# Fitting a nanobody to the helical face of a DUF190 protein

The binder covers a helical surface, and the strand residues beside it, on a DUF190 domain-containing protein from Cyanophyceae. Every structure here is a computed model, and every binding effect is predicted from those models rather than measured.

Target sequence: MKVWKQLSIYTSEGSRLGTRALHTAMIATALEQGLYSAIAVKSMEGFGPQMAIPTANHMALDSDLPIEVRIIDEPERINEFLASQRDTLGTCVVVLRDIEIFWAPQS

Starting nanobody (VHH): QVQLQESGGGLVQAGGSLRLSCAVSGITFSTISMYWYRQAPGKQRELVAIITTSGATSYADSAKGRFTISRDNTKNTVYLQMDNLKPEDTAVYYCNAFEFGDDYWGQGTQVTVSS

Here is the predicted structure of the unmutated complex.
Amino acid sequence: MKVWKQLSIYTSEGSRLGTRALHTAMIATALEQGLYSAIAVKSMEGFGPQMAIPTANHMALDSDLPIEVRIIDEPERINEFLASQRDTLGTCVVVLRDIEIFWAPQS
Amino acid sequence: QVQLQESGGGLVQAGGSLRLSCAVSGITFSTISMYWYRQAPGKQRELVAIITTSGATSYADSAKGRFTISRDNTKNTVYLQMDNLKPEDTAVYYCNAFEFGDDYWGQGTQVTVSS
């Protein structure tokens, strides 16, 4: 039985890295580094440290919904990703979990 | 107290070589991954090379084939061998120890490559 890490990066729809959405840039970087899996999960509503609640269904034009980027891989690979991206992630809440892998197809 | 001390920087002619060292104290060196970064004036800090606890290595494209990272766990030291140096390699080089929740930096060593 293998123990991997799940890395969860909490960002938002409006967060940018240069001209790209931050979550899109993180997924592209994870792919380029050969990480096992990376997805972006968009919330229907929620709040972060800013203490405001954006919502997908409000009439305002400036909604900024939370996005979770989830990345899984072996601990060593997740550590390398975090090291390489620490300046980019400086404003994000970043969470690590140990996960047990039941099956992981090789790529 | 965790301390990282880089050495081996200096002025070198293009095509020359330098070996950087980083001595590490205050942590269990064998259990932490080591990194070299560099920062040229007016530019963002960039990753150069990685060596993991298992000894696996990885390099930025600008360093591949010219730079070699290594570690000696008996001396608590990580090295960067830089060969065929170019003027664009001019930067302050930093060693970094990074492991979940731990992020330690040295003060940096200047490398200057003249044409």

Numbering is sequential along each chain, not by an antibody scheme. Initially, the binder's CDR2 loop meets target E76 and E80, while CDR3 stretches from target K5 to R86. Each design is compared with the baseline, the best design so far, and its mutations are discarded unless it becomes the new baseline.

## Along the helix

Which direction does affinity move with S54Y+F98L?

Prediction: Downward. Binder S54 hydrogen-bonds to target E76, and binder F98 rests against target N79, L82, A83 and R86. The mutant cannot be placed reliably, and either change could be responsible.

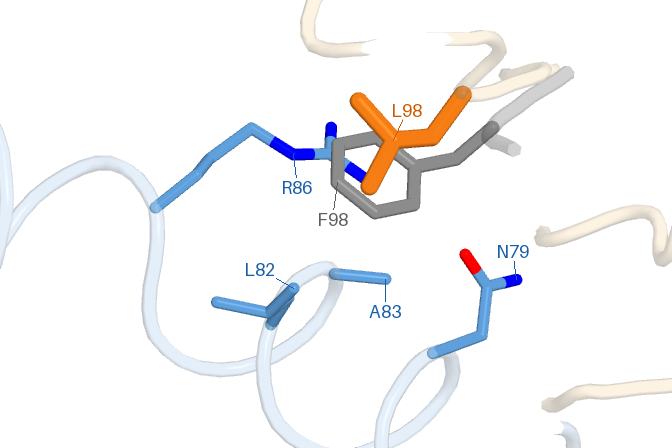
F98L laid onto the baseline pose, with the old side chain gray, the new one orange and target N79, L82, A83 and R86 blue. In every panel, a dashed line is a polar contact in that particular model; the text follows the consensus of the predictions, so the two can differ.

Is S33V+T53S likely to harm binding?

Prediction: No, it is likely beneficial. Binder S33 only grazes target N79, whereas valine lies against E80 and A83. Binder T53 has no steady partner, whereas serine hydrogen-bonds to target E80 through both backbone and side chain.

The pose shifts too: binder T31 gains target E76 and N79, binder Y35 moves from target A83 to R86, and framework Y37 and R45 lose their bonds to target A83 and D87. Nonpolar packing and new hydrogen bonds plausibly outweigh those losses. Both mutations enter the baseline.

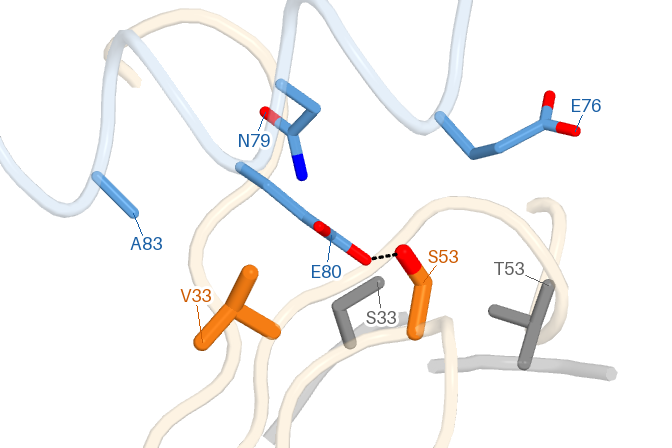
S33V+T53S beside target E76, N79, E80 and A83.

Can F98L+D103S be regarded as beneficial for target engagement?

Prediction: No, it is highly detrimental. Serine cannot keep binder D103's salt bridge to target R86, and leucine replaces the ring touching that same arginine. No dependable pose emerges, perhaps because R86 loses both partners.

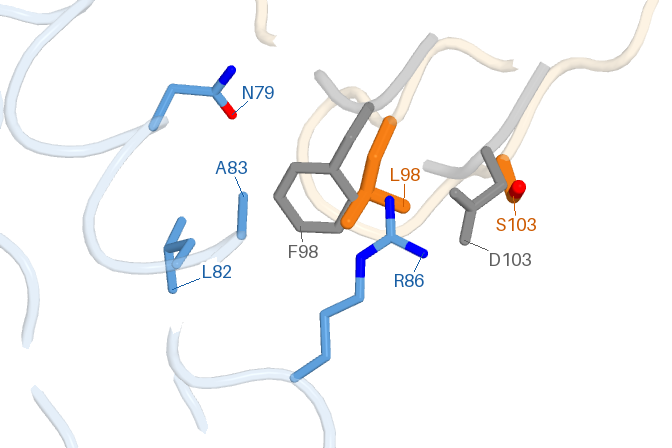
F98L+D103S overlaid on the baseline pose, near target N79, L82, A83 and R86.

What does S53R+S54T+F100L do to affinity?

Prediction: It lowers it sharply. Both binder serines now hydrogen-bond to target E80, while binder F100 nestles among target K5, P75, I78, N79 and L96. Larger CDR2 residues may crowd the glutamate, or leucine may underfill that patch, but the new contacts are uncertain.

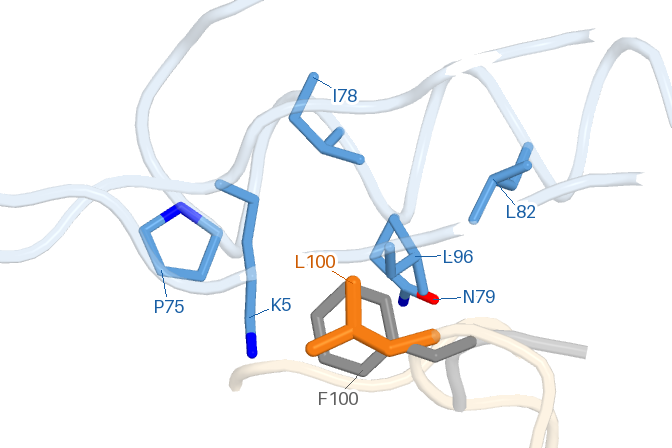
F100L among target K5, P75, I78, N79, L82 and L96.

Does T31S+F98H disrupt association with the target?

Prediction: Yes, severely. Binder T31, which leans on target E76, loses a methyl group, and histidine brings a more polar ring to the position facing target L82 and A83. Either could weaken packing, though no trustworthy pose confirms this.

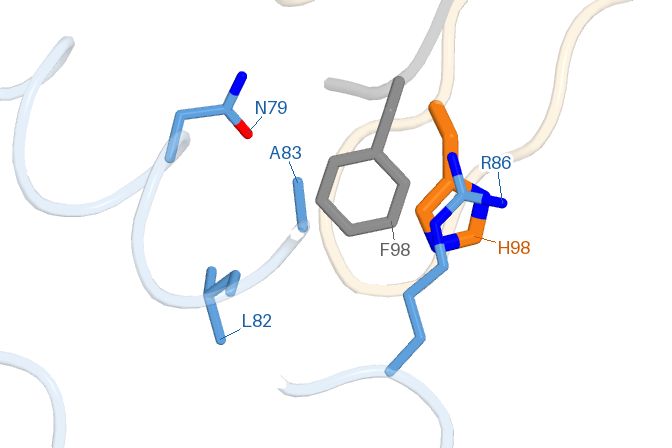
F98H overlaid on the baseline pose, near target N79, L82, A83 and R86.

Which way does affinity move with Y35G+S54I+E99W?

Prediction: Steeply downward. Binder Y35 and S54 lose the hydroxyls that bond to target R86 and E80, respectively, while binder E99, only brushing target N79, becomes bulky. With the pose unresolved, the lost bonds are just one plausible cause.

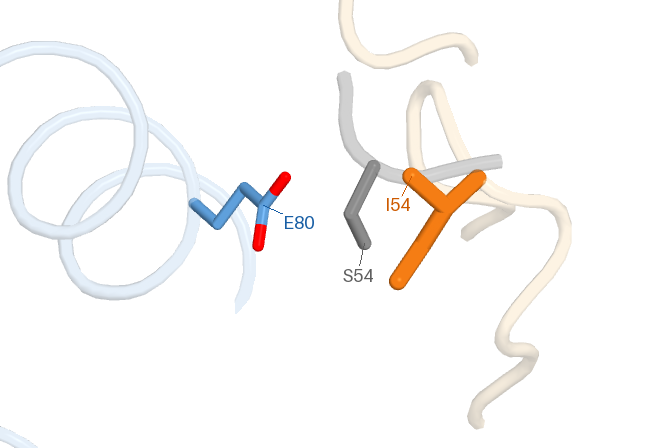
S54I beside target E80.

## Around target N79

Can T31N+F100W be considered beneficial for engagement?

Prediction: No, it is strongly detrimental. Binder T31 and F100 both hydrogen-bond to target N79 through their backbones. Differently shaped side chains might displace those backbones, although the mutant's placement is too uncertain to tell.

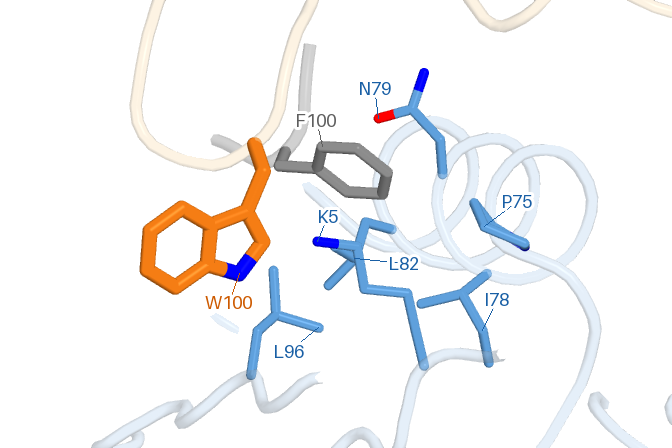
F100W overlaid on the baseline pose, near target K5, P75, I78, N79 and L96.

What does V33I+F98Y do to affinity?

Prediction: It lowers it greatly. Binder V33 and F98 both touch target A83, and each grows only a little, by a carbon or a hydroxyl. The absence of a convincing pose suggests little spare room at one position or both.

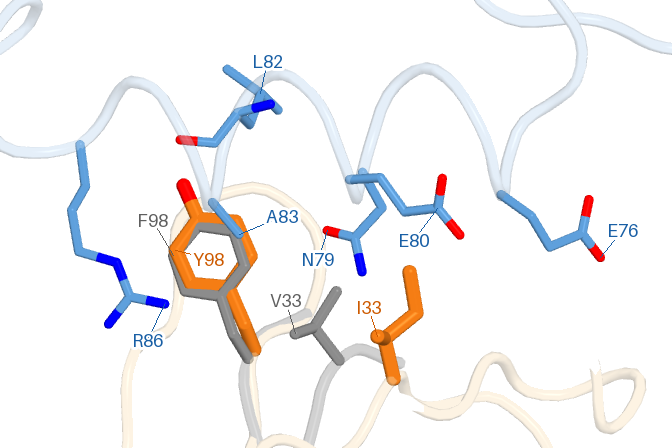
V33I+F98Y beside target N79, E80, L82, A83 and R86.

Does S54Y+F98D disrupt association?

Prediction: Yes, badly. Tyrosine replaces a compact partner of target E80, and aspartate puts charge where a ring covers target L82 and A83. Burying charge is generally costly, but without a reliable pose the cause stays open.

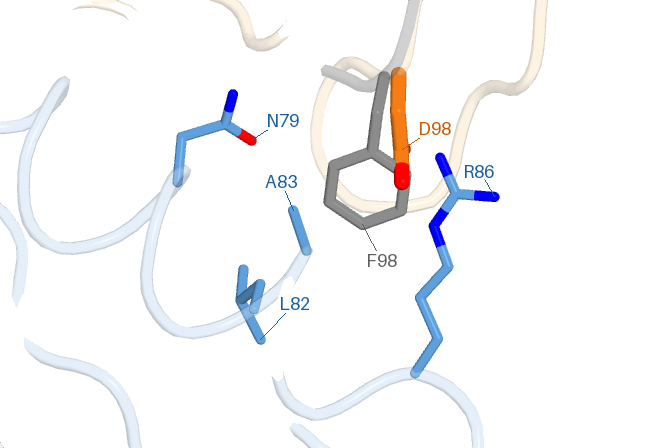
F98D overlaid on the baseline pose, near target N79, L82, A83 and R86.

Is T31V likely to harm binding?

Prediction: No, it likely helps. Like threonine, valine sits against target E76 and keeps the backbone hydrogen bond to target N79, so the contacts do not explain the gain. Swapping a hydroxyl for a methyl may make burial cheaper while preserving shape. T31V joins the baseline.

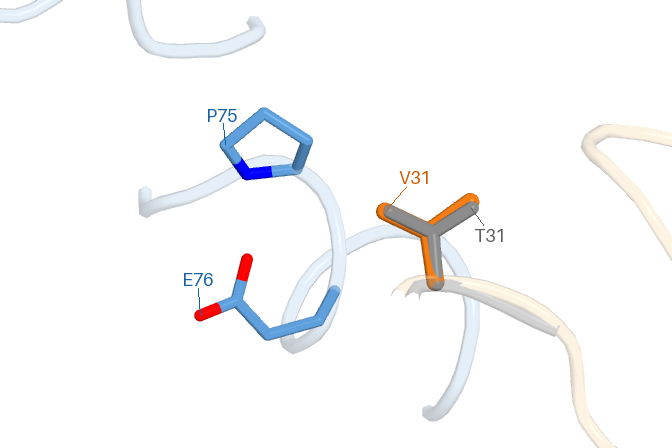
T31V beside target P75 and E76.

## From target E80 to R86

Which direction does affinity move with V33Y+S54P?

Prediction: Far downward. Tyrosine may be too large for binder V33's place against target E80 and A83. Proline lacks both the hydroxyl and the backbone NH that binder S54 can offer target E80. The mutant finds no clear placement.

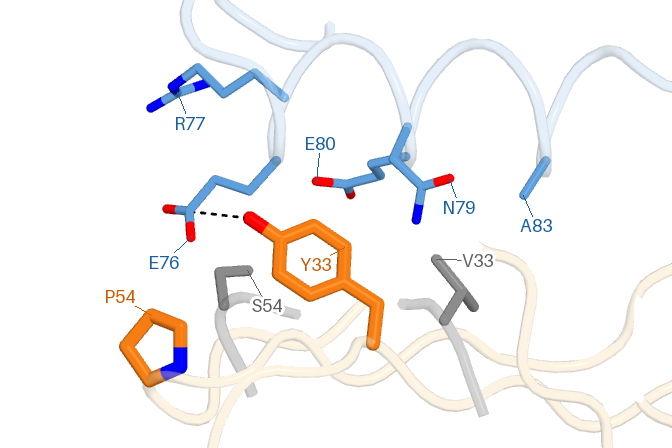
V33Y+S54P beside target E76, R77, N79, E80 and A83.

Is Y35F+N96A likely to harm binding?

Prediction: Yes, it is likely harmful. Binder Y35 hydrogen-bonds to and lies against target R86, which binder N96 just skims. Neither replacement holds a steady contact. The missing tyrosine hydroxyl is a reasonable suspect, though it is not tested alone.

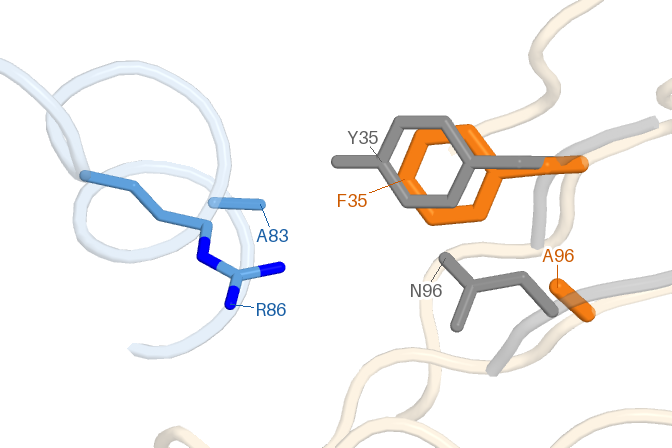
Y35F+N96A beside target A83 and R86.

## Where helix meets strands

Can T52R+F98W+F100N be regarded as beneficial for engagement?

Prediction: No, it is very detrimental. Binder T52 rests on target E80, and arginine's complementary charge there does not rescue a design that also enlarges one CDR3 ring and removes the other. Its contacts cannot be assigned with confidence.

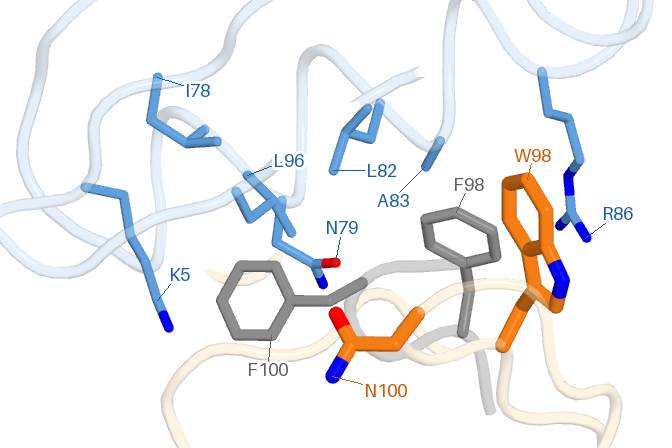
F98W+F100N overlaid on the baseline pose, near target K5, N79, L82, R86 and L96.

What does V33Y+F100Y do to affinity?

Prediction: It lowers it substantially. Binder position 33 again grows beside target E80 and A83, while binder F100 gains a hydroxyl near the nonpolar target P75 and L96. Crowding or a buried polar group could explain why no firm pose appears.

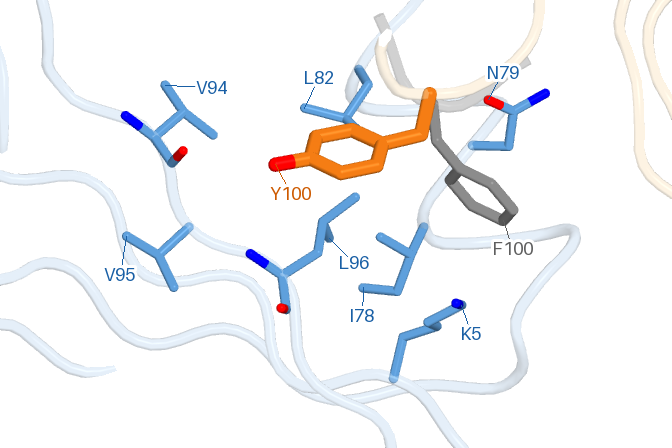
F100Y overlaid on the baseline pose, near target K5, I78, L82, V94 and L96.

## The rim and centre of the interface

Does A56S+S58T+E99Y disrupt association?

Prediction: No, association is promoted. Binder positions 56 and 58 have no steady target contact before or after, and position 99 still only brushes target N79. Binder Y35 loses its packing against target R86 but keeps the hydrogen bond. These contacts do not explain the improvement. All three mutations enter the baseline.

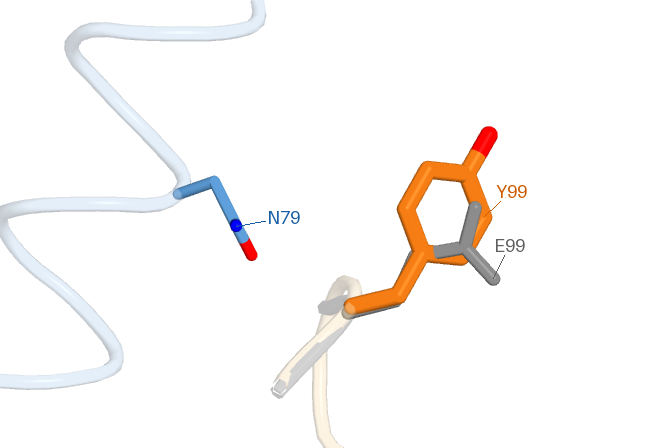
E99Y beside target N79.

Which way does affinity move with V31T+I32Y+S53T?

Prediction: Sharply downward. Binder position 31 lets go of target P75, E76 and N79, and position 32 loses its faint touch on N79. Binder S53's hydrogen bonds to target E76 and E80 give way to threonine's glancing contact with E76.

Binder S54 and V33 also release target E80 and A83, respectively. New contacts from binder Y35, N96 and F100 apparently cannot compensate.

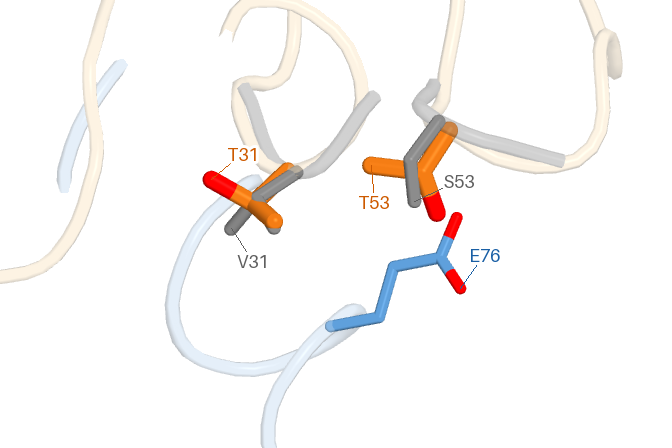
V31T+S53T near target E76, with the baseline binder laid onto the new pose.

Is V33S likely to harm binding?

Prediction: Yes, it is likely very harmful. Without valine against target E80 and A83, the binder has no reliable pose. This lone reversion isolates position 33 and suggests that the baseline depends on its compact nonpolar bulk.

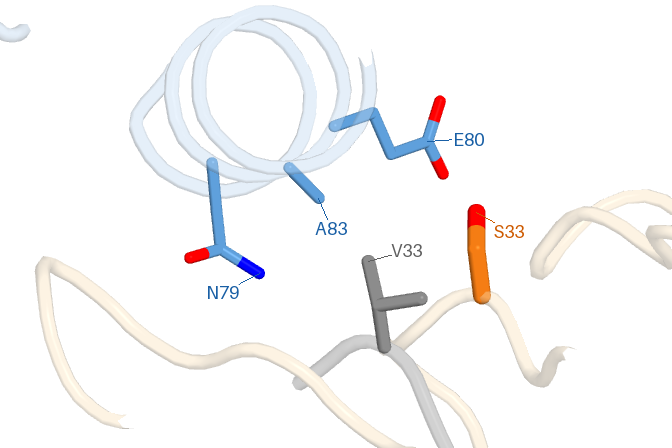
V33S beside target N79, E80 and A83.

Can Y99T+F100L be considered beneficial for engagement?

Prediction: No, it is markedly detrimental. Binder Y99 hardly reaches target N79, whereas binder F100 spans target K5, P75, I78, N79 and L96. Losing the latter ring seems the likelier cause, but the mutations come together and the new pose is uncertain.

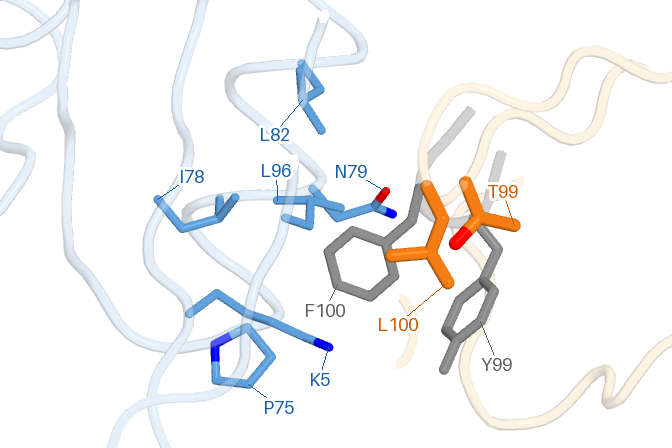
Y99T+F100L among target K5, P75, I78, N79, L82 and L96.

What does Y35Q+F98V+F100W do to affinity?

Prediction: It lowers it drastically. The tyrosine bonded to target R86 is replaced, the ring over target L82 and A83 is removed, and the ring beside target L96 grows. No credible pose remains, possibly because the surfaces no longer match in shape.

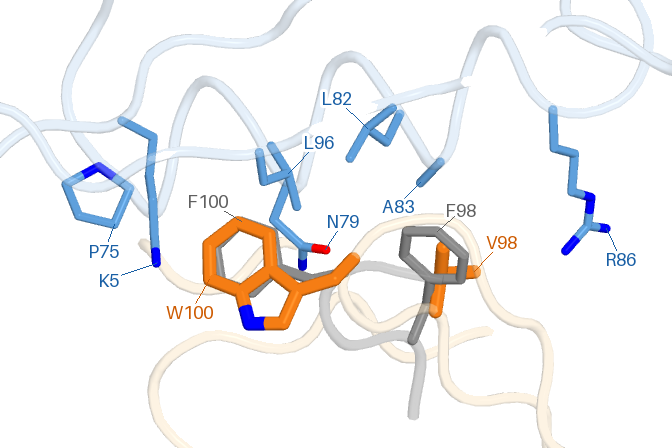
F98V+F100W beside target K5, N79, L82, A83, R86 and L96.

## The whole interface

The best design carries T31V+S33V+T53S+A56S+S58T+E99Y. It is predicted to bind far better than the starting nanobody, with moderate confidence in its modelled interface.

Final sequence: QVQLQESGGGLVQAGGSLRLSCAVSGITFSVIVMYWYRQAPGKQRELVAIITSSGSTTYADSAKGRFTISRDNTKNTVYLQMDNLKPEDTAVYYCNAFYFGDDYWGQGTQVTVSS

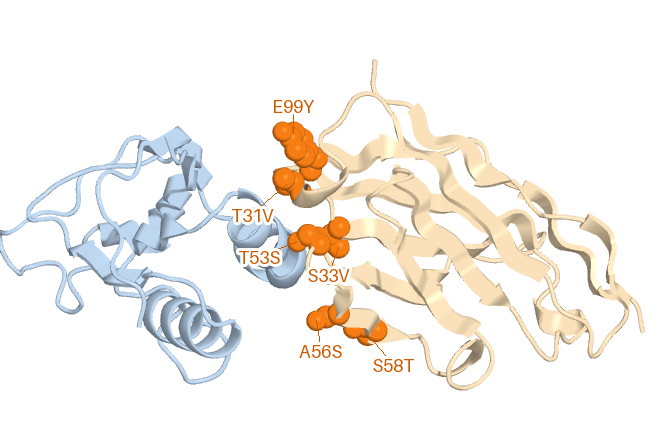
The final complex, with the target pale blue, the binder pale orange and side chains that differ from the start as orange spheres.

The predictions favor compact nonpolar residues in CDR1: V31 against target P75, E76 and N79, and V33 against target E80 and A83. Only these two preferences rest on single mutations. In CDR2 they favor small hydrogen-bond donors, S53 and S54, around target E80, with binder T52 alongside.

In CDR3 they favor phenylalanine at 98 and 100, covering the surface from target R86 to K5 and L96 while their backbones bond to target N79. Every design replacing either ring fares worse, though always with other mutations present. Target R86 is served by binder Y35's hydroxyl and D103's negative charge. Binder S56, T58 and Y99 are favored as a group, for no evident structural reason.

The models argue against serine at binder position 33 and, less directly, against added bulk at 33, 53 or 54, resized or more polar residues at 98 and 100, and removal of the partners of target R86.